# Mutating a nanobody against MurD

The starting design was a 119-residue nanobody that sat on a patch of loops and helices of MurD, a bacterial cell wall ligase, using its framework and all three CDRs.

Target sequence: MERIRGVDGVLFVNDSKATNAEAAAPALAAYPRIRWIVGGQAKTRELGETAKSLSHVVKAYTIGEAGPMFAALLGEAGVDVAECETLEKATKCAAEDSQAGDTILLSPAAASFDQFKDFEDRGDAFKRLVGEL

Starting nanobody: QVQLQESGGGLVQAGGSLRLSCAASGSISSLNNIGWYRQAPGKLRELVAAILKRDITSYADSVKGRFTISRDNAKNTVYLQMNSLKAEDTAVYYCNALQRPSGKTYDYWGQGTQVTVSS

Modelled complex:
């Protein structure tokens, strides 16, 4: 997990290396108020260990090929969801929704190959988008 | 209807201590994912400390080693022990609970308690 220092009292966390639910779960457990950017190329059709920390999620922002799948699973679990399709839209929507004290977390629980070269490229894109806010 | 009630704020000399309480009532049935936030005049609200699932605690870097968050399930209360207080700790302190008791997310904030640290 990489903390991108806060903007207007909002913490941004780059966890783009989380390419499955097991890898994403620790970040969800670590923060109390999460706006969760999730999705990409699906490896599982389940929330897995991330389901244990949904009480930390204020809203989810789904992206990529697996976006609709995550929206359905999270919506069924009672999580508020915005379907954003792209990392750019998700980052902007989460920032617009946010309050001071929120964490905007990129922990996609999915591979990046549908929209990026690799997870490092996705993480670099997130950092660039945060810098442009 | 009061769901979270803060208490224990006040005026204190630098280097002193205060203990804040956040009493939970009504539909709040779990003391997990309860946090303390603060807002100083002209500043944005920031996380101070939180109790998360499995008794994991989280602290802002500016308060680590000085502040301790704890809970008392029997009293349905979360505490913030604030030691070695500094002028920059002066703020209104808010309690927040993000809860999902029936699969829907509820976001509760208290009204806040003033902490003033004099030099």
């Amino acid at each position: 997990m990489e903390r991108i220092r806060g903007v207007d009292g909002v913490l941004f966390v780059n966890d783009s290396k989380a390419t499955n639910a097991e890898a994403a779960a620790p970040a969800l457990a670590a923060y109390p108020r999460i706006r969760w950017i999730v999705g990409g190329q699906a490896k599982t059709r389940e929330l897995g260990e991330t389901a244990k920390s949904l009480s930390h999620v204020v809203k989810a922002y789904t992206i990529g090929e697996a976006g609709p799948m995550f929206a359905a699973l999270l919506g069924e679990a009672g999580v508020d969801v915005a379907e954003c399709e792209t990392l750019e839209k998700a980052t902007k929507c989460a920032a617009e929704d946010s309050q001071a004290g929120d964490t905007i977390l990129l922990s996609p629980a999915a591979a990046s190959f549908d929209q990026f070269k690799d997870f490092e490229d996705r993480g670099d894109a997130f950092k660039r988008l945060v810098g442009e806010l | 209807q009061v769901q979270l009630q803060e208490s224990g704020g006040g005026l204190v000399q630098a280097g002193g201590s205060l203990r804040l309480s956040c009493a939970a009532s009504g539909s709040i049935s779990s003391l997990n994912n309860i946090g303390w936030y603060r807002q100083a005049p002209g500043k944005l609200r920031e996380l101070v400390a939180a109790i998360l699932k499995r008794d994991i605690t989280s602290y802002a870097d500016s308060v680590k080693g000085r502040f301790t968050i704890s809970r008392d399930n029997a009293k349905n209360t979360v505490y913030l022990q604030m030691n070695s207080l500094k002028a920059e700790d002066t703020a209104v302190y808010y309690c927040n609970a993000l809860q999902r008791p029936s699969g829907k997310t509820y976001d509760y904030w208290g009204q806040g308690t003033q902490v003033t640290v004099s030099s």

Residues are numbered sequentially along each chain, not by an antibody scheme. Binder N33, L47, A50 and L52 surrounded target P32, while binder Y37, L98 and W109 lay against target R33, which formed a salt bridge with binder D107. Binder R45 and R100 added hydrogen bonds. All structures and changes in binding described here were computed, and none was checked by experiment.

## Round 1: N33R and N96D

Binder N33, in CDR1, hydrogen-bonded to the backbone of target P32 and S55 and touched H56. Binder N96, in CDR3, grazed target R33. Predicted affinity was lower with N33R and N96D, so the starting design remained the baseline. The variant could not be placed reliably, leaving no contacts to explain the loss.

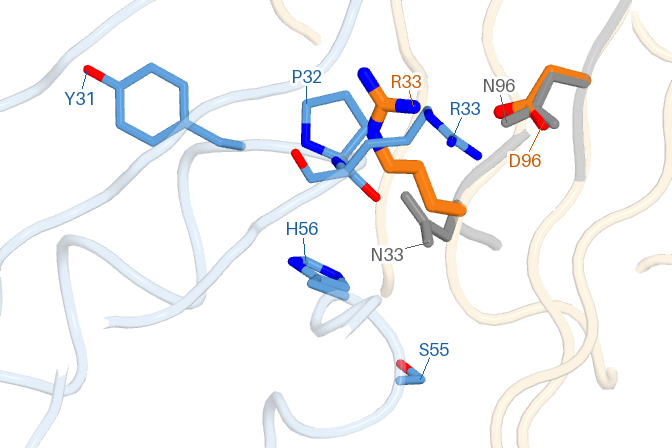
N33R and N96D overlaid on the earlier pose near target P32, R33 and H56, with old side chains gray, new ones orange and target residues blue. Dashes in these pictures mark polar contacts in a single prediction; the text counts only contacts that most of the models share.

## Round 2: T105L

Binder T105, in CDR3, only brushed target V57 and G78. T105L was predicted to improve binding greatly and became the baseline.

The leucine rested on target V58, taking over that contact from binder L98. Elsewhere, binder D61 gained a salt bridge to target R3, though binder K64 also approached that like charge, and binder N33 and R100 each lost a hydrogen bond. The longer, nonpolar side chain probably covered this hydrophobic spot better than threonine could.

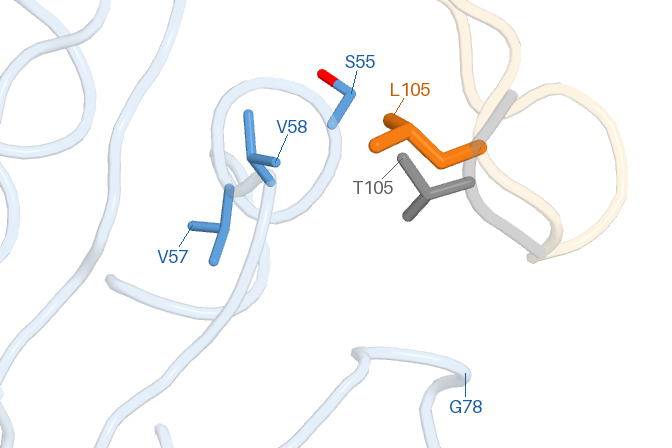
T105L beside target S55, V57, V58 and G78.

## Round 3: N33L and D107E

N33L replaced a side chain that hydrogen-bonded to the target P32 backbone, and D107E lengthened the CDR3 acid paired with target R33. Together they were predicted to be severely damaging and were dropped. No dependable pose emerged. Crowding by leucine or a misaligned salt bridge could each have contributed.

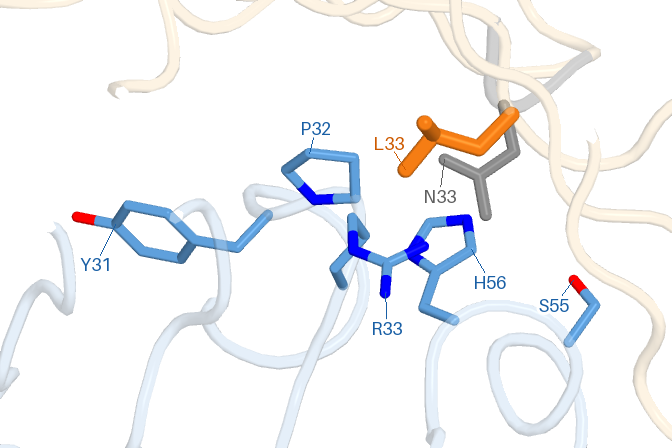
N33L superimposed on the earlier pose, near target P32, S55 and H56.

## Round 4: I34V and L98F

Binder I34, in CDR1, had no consistent target contact, whereas L98, in CDR3, leaned on target R33 and H56. I34V with L98F was predicted to be tolerated, with no clear gain, and the baseline stood. The valine also made no lasting contact, while the phenylalanine spread across target S55 to V58. It may simply have traded one set of contacts for another.

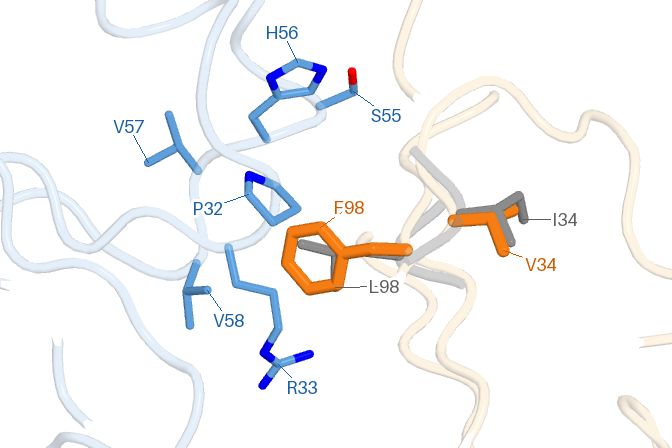
L98F and I34V with target P32, R33 and S55 to V58.

## Round 5: N33V and K53V

Both mutations removed side chains that hydrogen-bonded to the target backbone: binder N33 to target P32, and binder K53, in CDR2, to target K52. The variant was expected to be a stronger binder, and both valines were carried forward.

Binder V33 nestled against target P32, S55 and H56. Binder V53 also touched H56 and made a backbone hydrogen bond to it, and binder N32 gained contact with target S55. Compact nonpolar side chains seemed to suit this region, though neither mutation was tested alone.

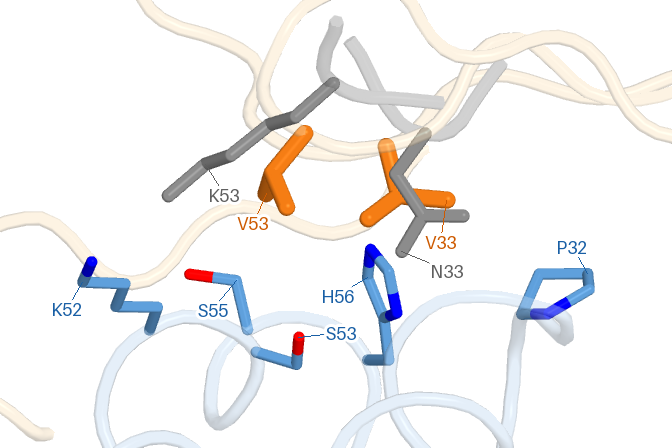
N33V and K53V among target P32, K52, S55 and H56.

## Round 6: L52V and Y59L

In CDR2, binder L52 spanned target A30, Y31, P32 and H56, while binder Y59 just reached target R3. With L52V and Y59L, predicted affinity was far lower, and neither was kept.

Binder V52 retained only target H56, binder L59 had no stable contact, and binder R45 lost contacts with target A100 and G101. Valine was probably too short to fill the leucine's space, although Y59L may have shared the blame.

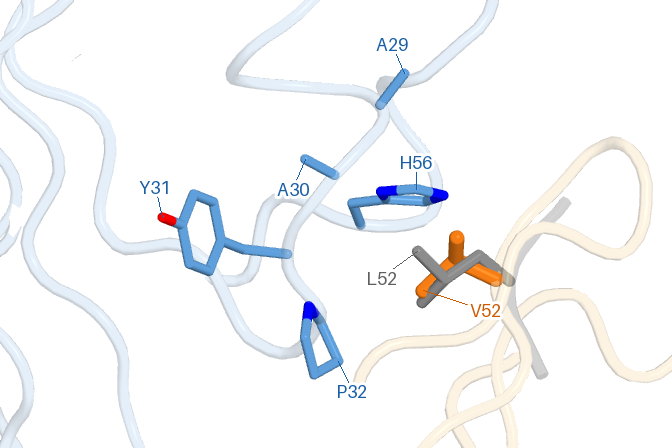
L52V facing target A30, Y31, P32 and H56.

## Round 7: R100F and L105N

Binder R100, in CDR3, hydrogen-bonded to the backbone of target L54, V57 and G78, and binder L105 covered target V58. R100F with L105N was predicted to impair binding heavily, leaving the baseline unchanged. The pose was uncertain, so any reason rests on chemistry: a phenyl ring cannot replace arginine's hydrogen bonds, and asparagine offers little nonpolar surface.

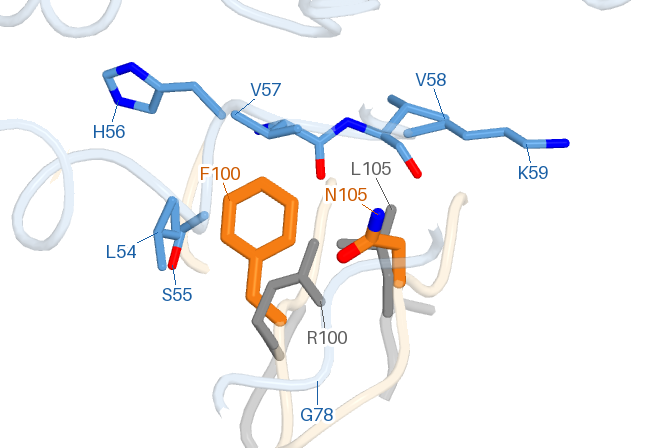
R100F and L105N laid over the earlier pose, with target L54, V57, V58 and G78.

## Round 8: A50L and S58P

Binder A50 sat against target P32, and binder S58, also in CDR2, skimmed target A30. The A50L and S58P variant was expected to be a much weaker binder and was set aside. It had no trustworthy pose. Leucine may have been too large beside P32, or proline may have distorted the nanobody's backbone.

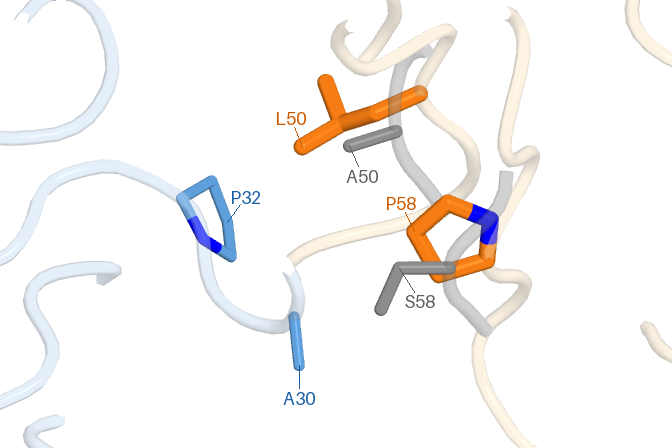
A50L and S58P near target A30 and P32.

## Round 9: K104R

K104R exchanged one positive side chain for another at a CDR3 position with no persistent target contact. Predicted affinity was essentially unchanged, and the baseline kept lysine. The arginine only grazed target G78, and binder V33 eased away from target P32. Position 104 appeared too peripheral for this swap to matter.

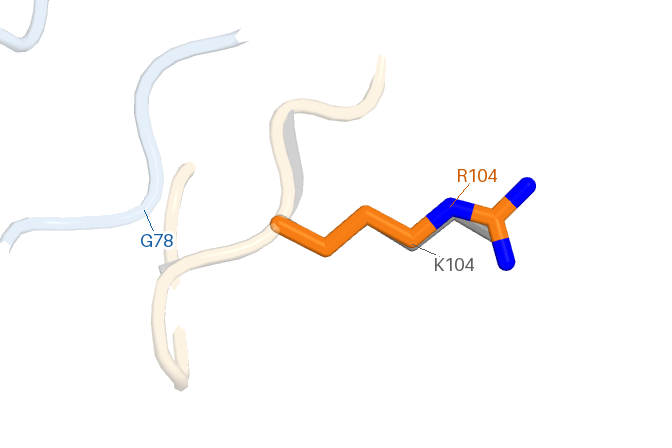
K104R next to target G78.

## Round 10: S58V and L105I

Binder S58 lay at the edge of target A30, and binder L105 rested on target V58. S58V with L105I was predicted to be advantageous, and the pair entered the baseline.

The new valine lightly touched target A30 and P32, while the isoleucine settled against target S55. Binder R100 gained packing against target L54 and a hydrogen bond to the A77 backbone, losing the one to G78. A better-seated CDR3 was one possible cause, but the two mutations were not separated.

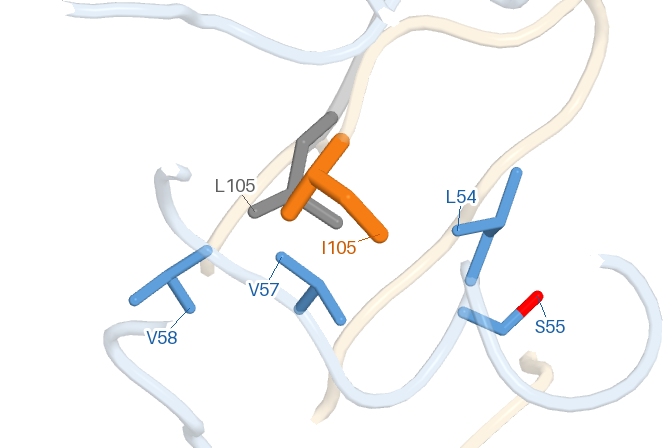
L105I alongside target L54, S55, V57 and V58.

## Round 11: N96Q and R100A

Binder N96 made only glancing contact with target R33, whereas binder R100 lay along target L54 and S55 and hydrogen-bonded to the A77 backbone. N96Q with R100A was predicted to be highly damaging and was discarded. No reliable complex was obtained. Losing the arginine's reach and hydrogen bonding was a plausible cause, though N96Q could not be excluded.

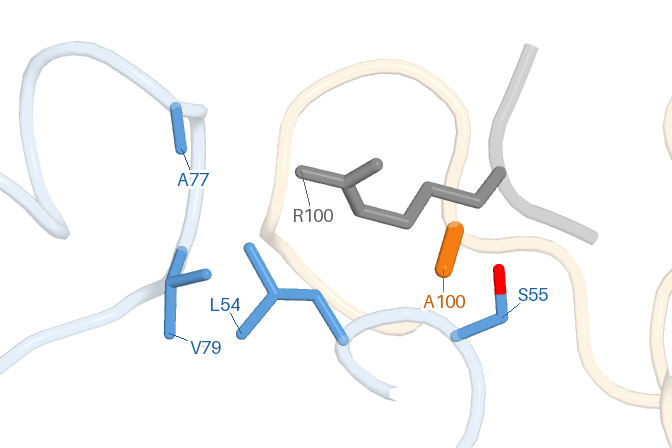
R100A mapped onto the earlier pose, near target L54, S55 and A77.

## Round 12: V53A and L98F

Binder V53 touched target H56 and made a backbone hydrogen bond to it, while binder L98 now contacted target R33 and V58. V53A with L98F gave much lower predicted affinity, so the baseline held.

Alanine kept both interactions with H56. The phenylalanine left target R33 and lay on S55, V57 and V58, while binder I105 lost target S55 and binder R100 shifted from target L54 and A77 to G78. Since L98F had been tolerated in round 4, the ring may have competed with the newer I105, or alanine may have covered H56 less fully.

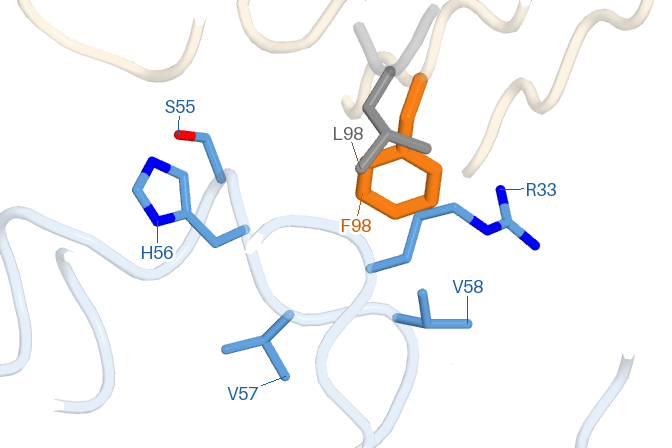
L98F amid target R33 and S55 to V58.

## Round 13: A50M and V53T

These CDR2 mutations enlarged the alanine against target P32 and put a hydroxyl into the side chain against target H56. They were predicted to impair binding sharply and were not retained.

Methionine still touched P32, and threonine added a hydrogen bond to H56. Binder Y37 and L98 also gained contacts, while binder N32 lost target S55. These contacts did not explain so large a drop.

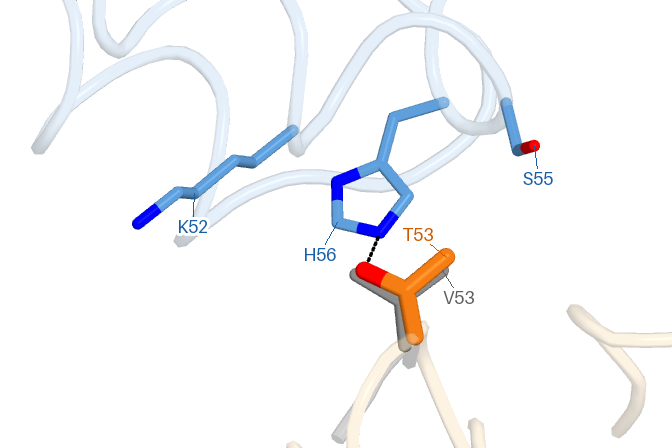
V53T beside target K52, S55 and H56.

## Round 14: D107N

Binder D107 formed the salt bridge with target R33, and D107N removed its charge while preserving its size. This mutation alone was expected to make a far weaker binder, so aspartate stayed. The variant had no well-defined pose. The charge pair was probably an anchor, and round 3 was consistent with its geometry mattering too.

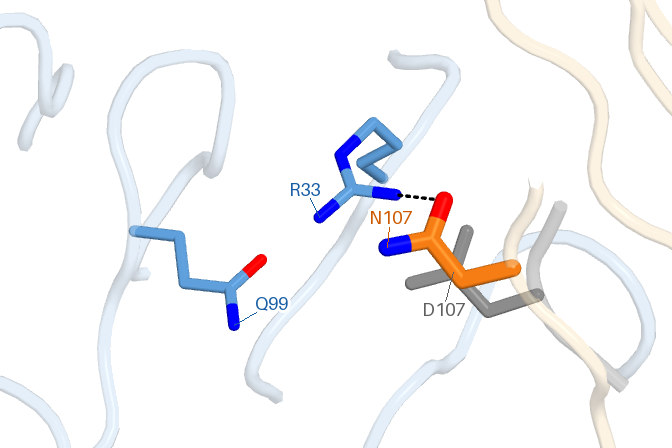
D107N with target R33 and Q99.

## Round 15: V33F and L52P

Binder V33 by now only brushed target P32, S55 and H56, while binder L52 still covered target A30 to P32 and H56. Predicted affinity was far lower with V33F and L52P, and both were rejected. The nanobody could not be positioned with confidence. The ring may have been too bulky, and proline may have bent CDR2 as well as removing leucine's packing.

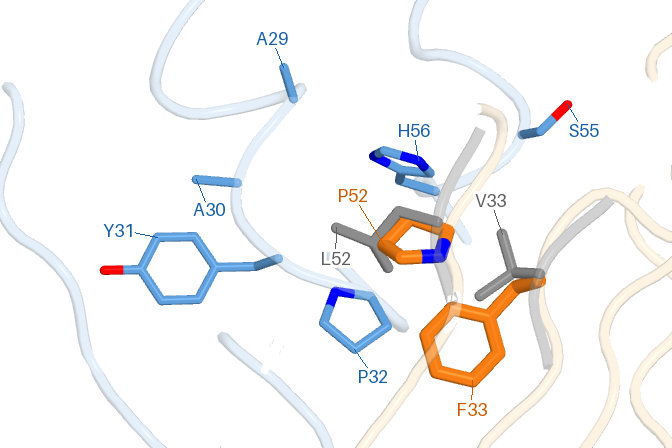
L52P and V33F overlaid on the earlier pose, near target A30, Y31, P32 and H56.

## The final design and what MurD favored

The best design came from round 10 and carried N33V, K53V, S58V and T105I relative to the start. Its predicted affinity was far higher than the starting nanobody's, and its interface was modelled with confidence.

Final nanobody: QVQLQESGGGLVQAGGSLRLSCAASGSISSLNVIGWYRQAPGKLRELVAAILVRDITVYADSVKGRFTISRDNAKNTVYLQMNSLKAEDTAVYYCNALQRPSGKIYDYWGQGTQVTVSS

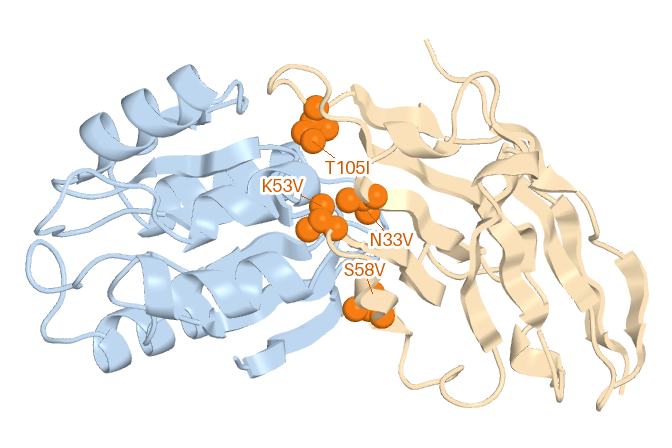
The final complex, with MurD pale blue, the nanobody pale orange and side chains that differ from the start as orange spheres.

The clearest lessons came from single mutations. The predictions favored aspartate at binder position 107, paired with target R33 amid binder Y37, L98 and W109. They also favored a branched hydrophobic residue at 105, either leucine against target V58 or isoleucine against target S55.

Paired mutations gave more tentative guidance. Around target P32 and H56, the predictions favored nonpolar binder residues of closely matched size: alanine at 50, leucine at 52 and valines at 33 and 53. Arginine at 100 appeared to suit the exposed target backbone near A77, while binder L44 and R45, never mutated, contacted the target loops around D8 and Q99.

The predictions argued against neutralizing binder position 107 and, less certainly, against large side chains at 33 or 50, shortening L52, replacing R100 or putting proline in CDR2.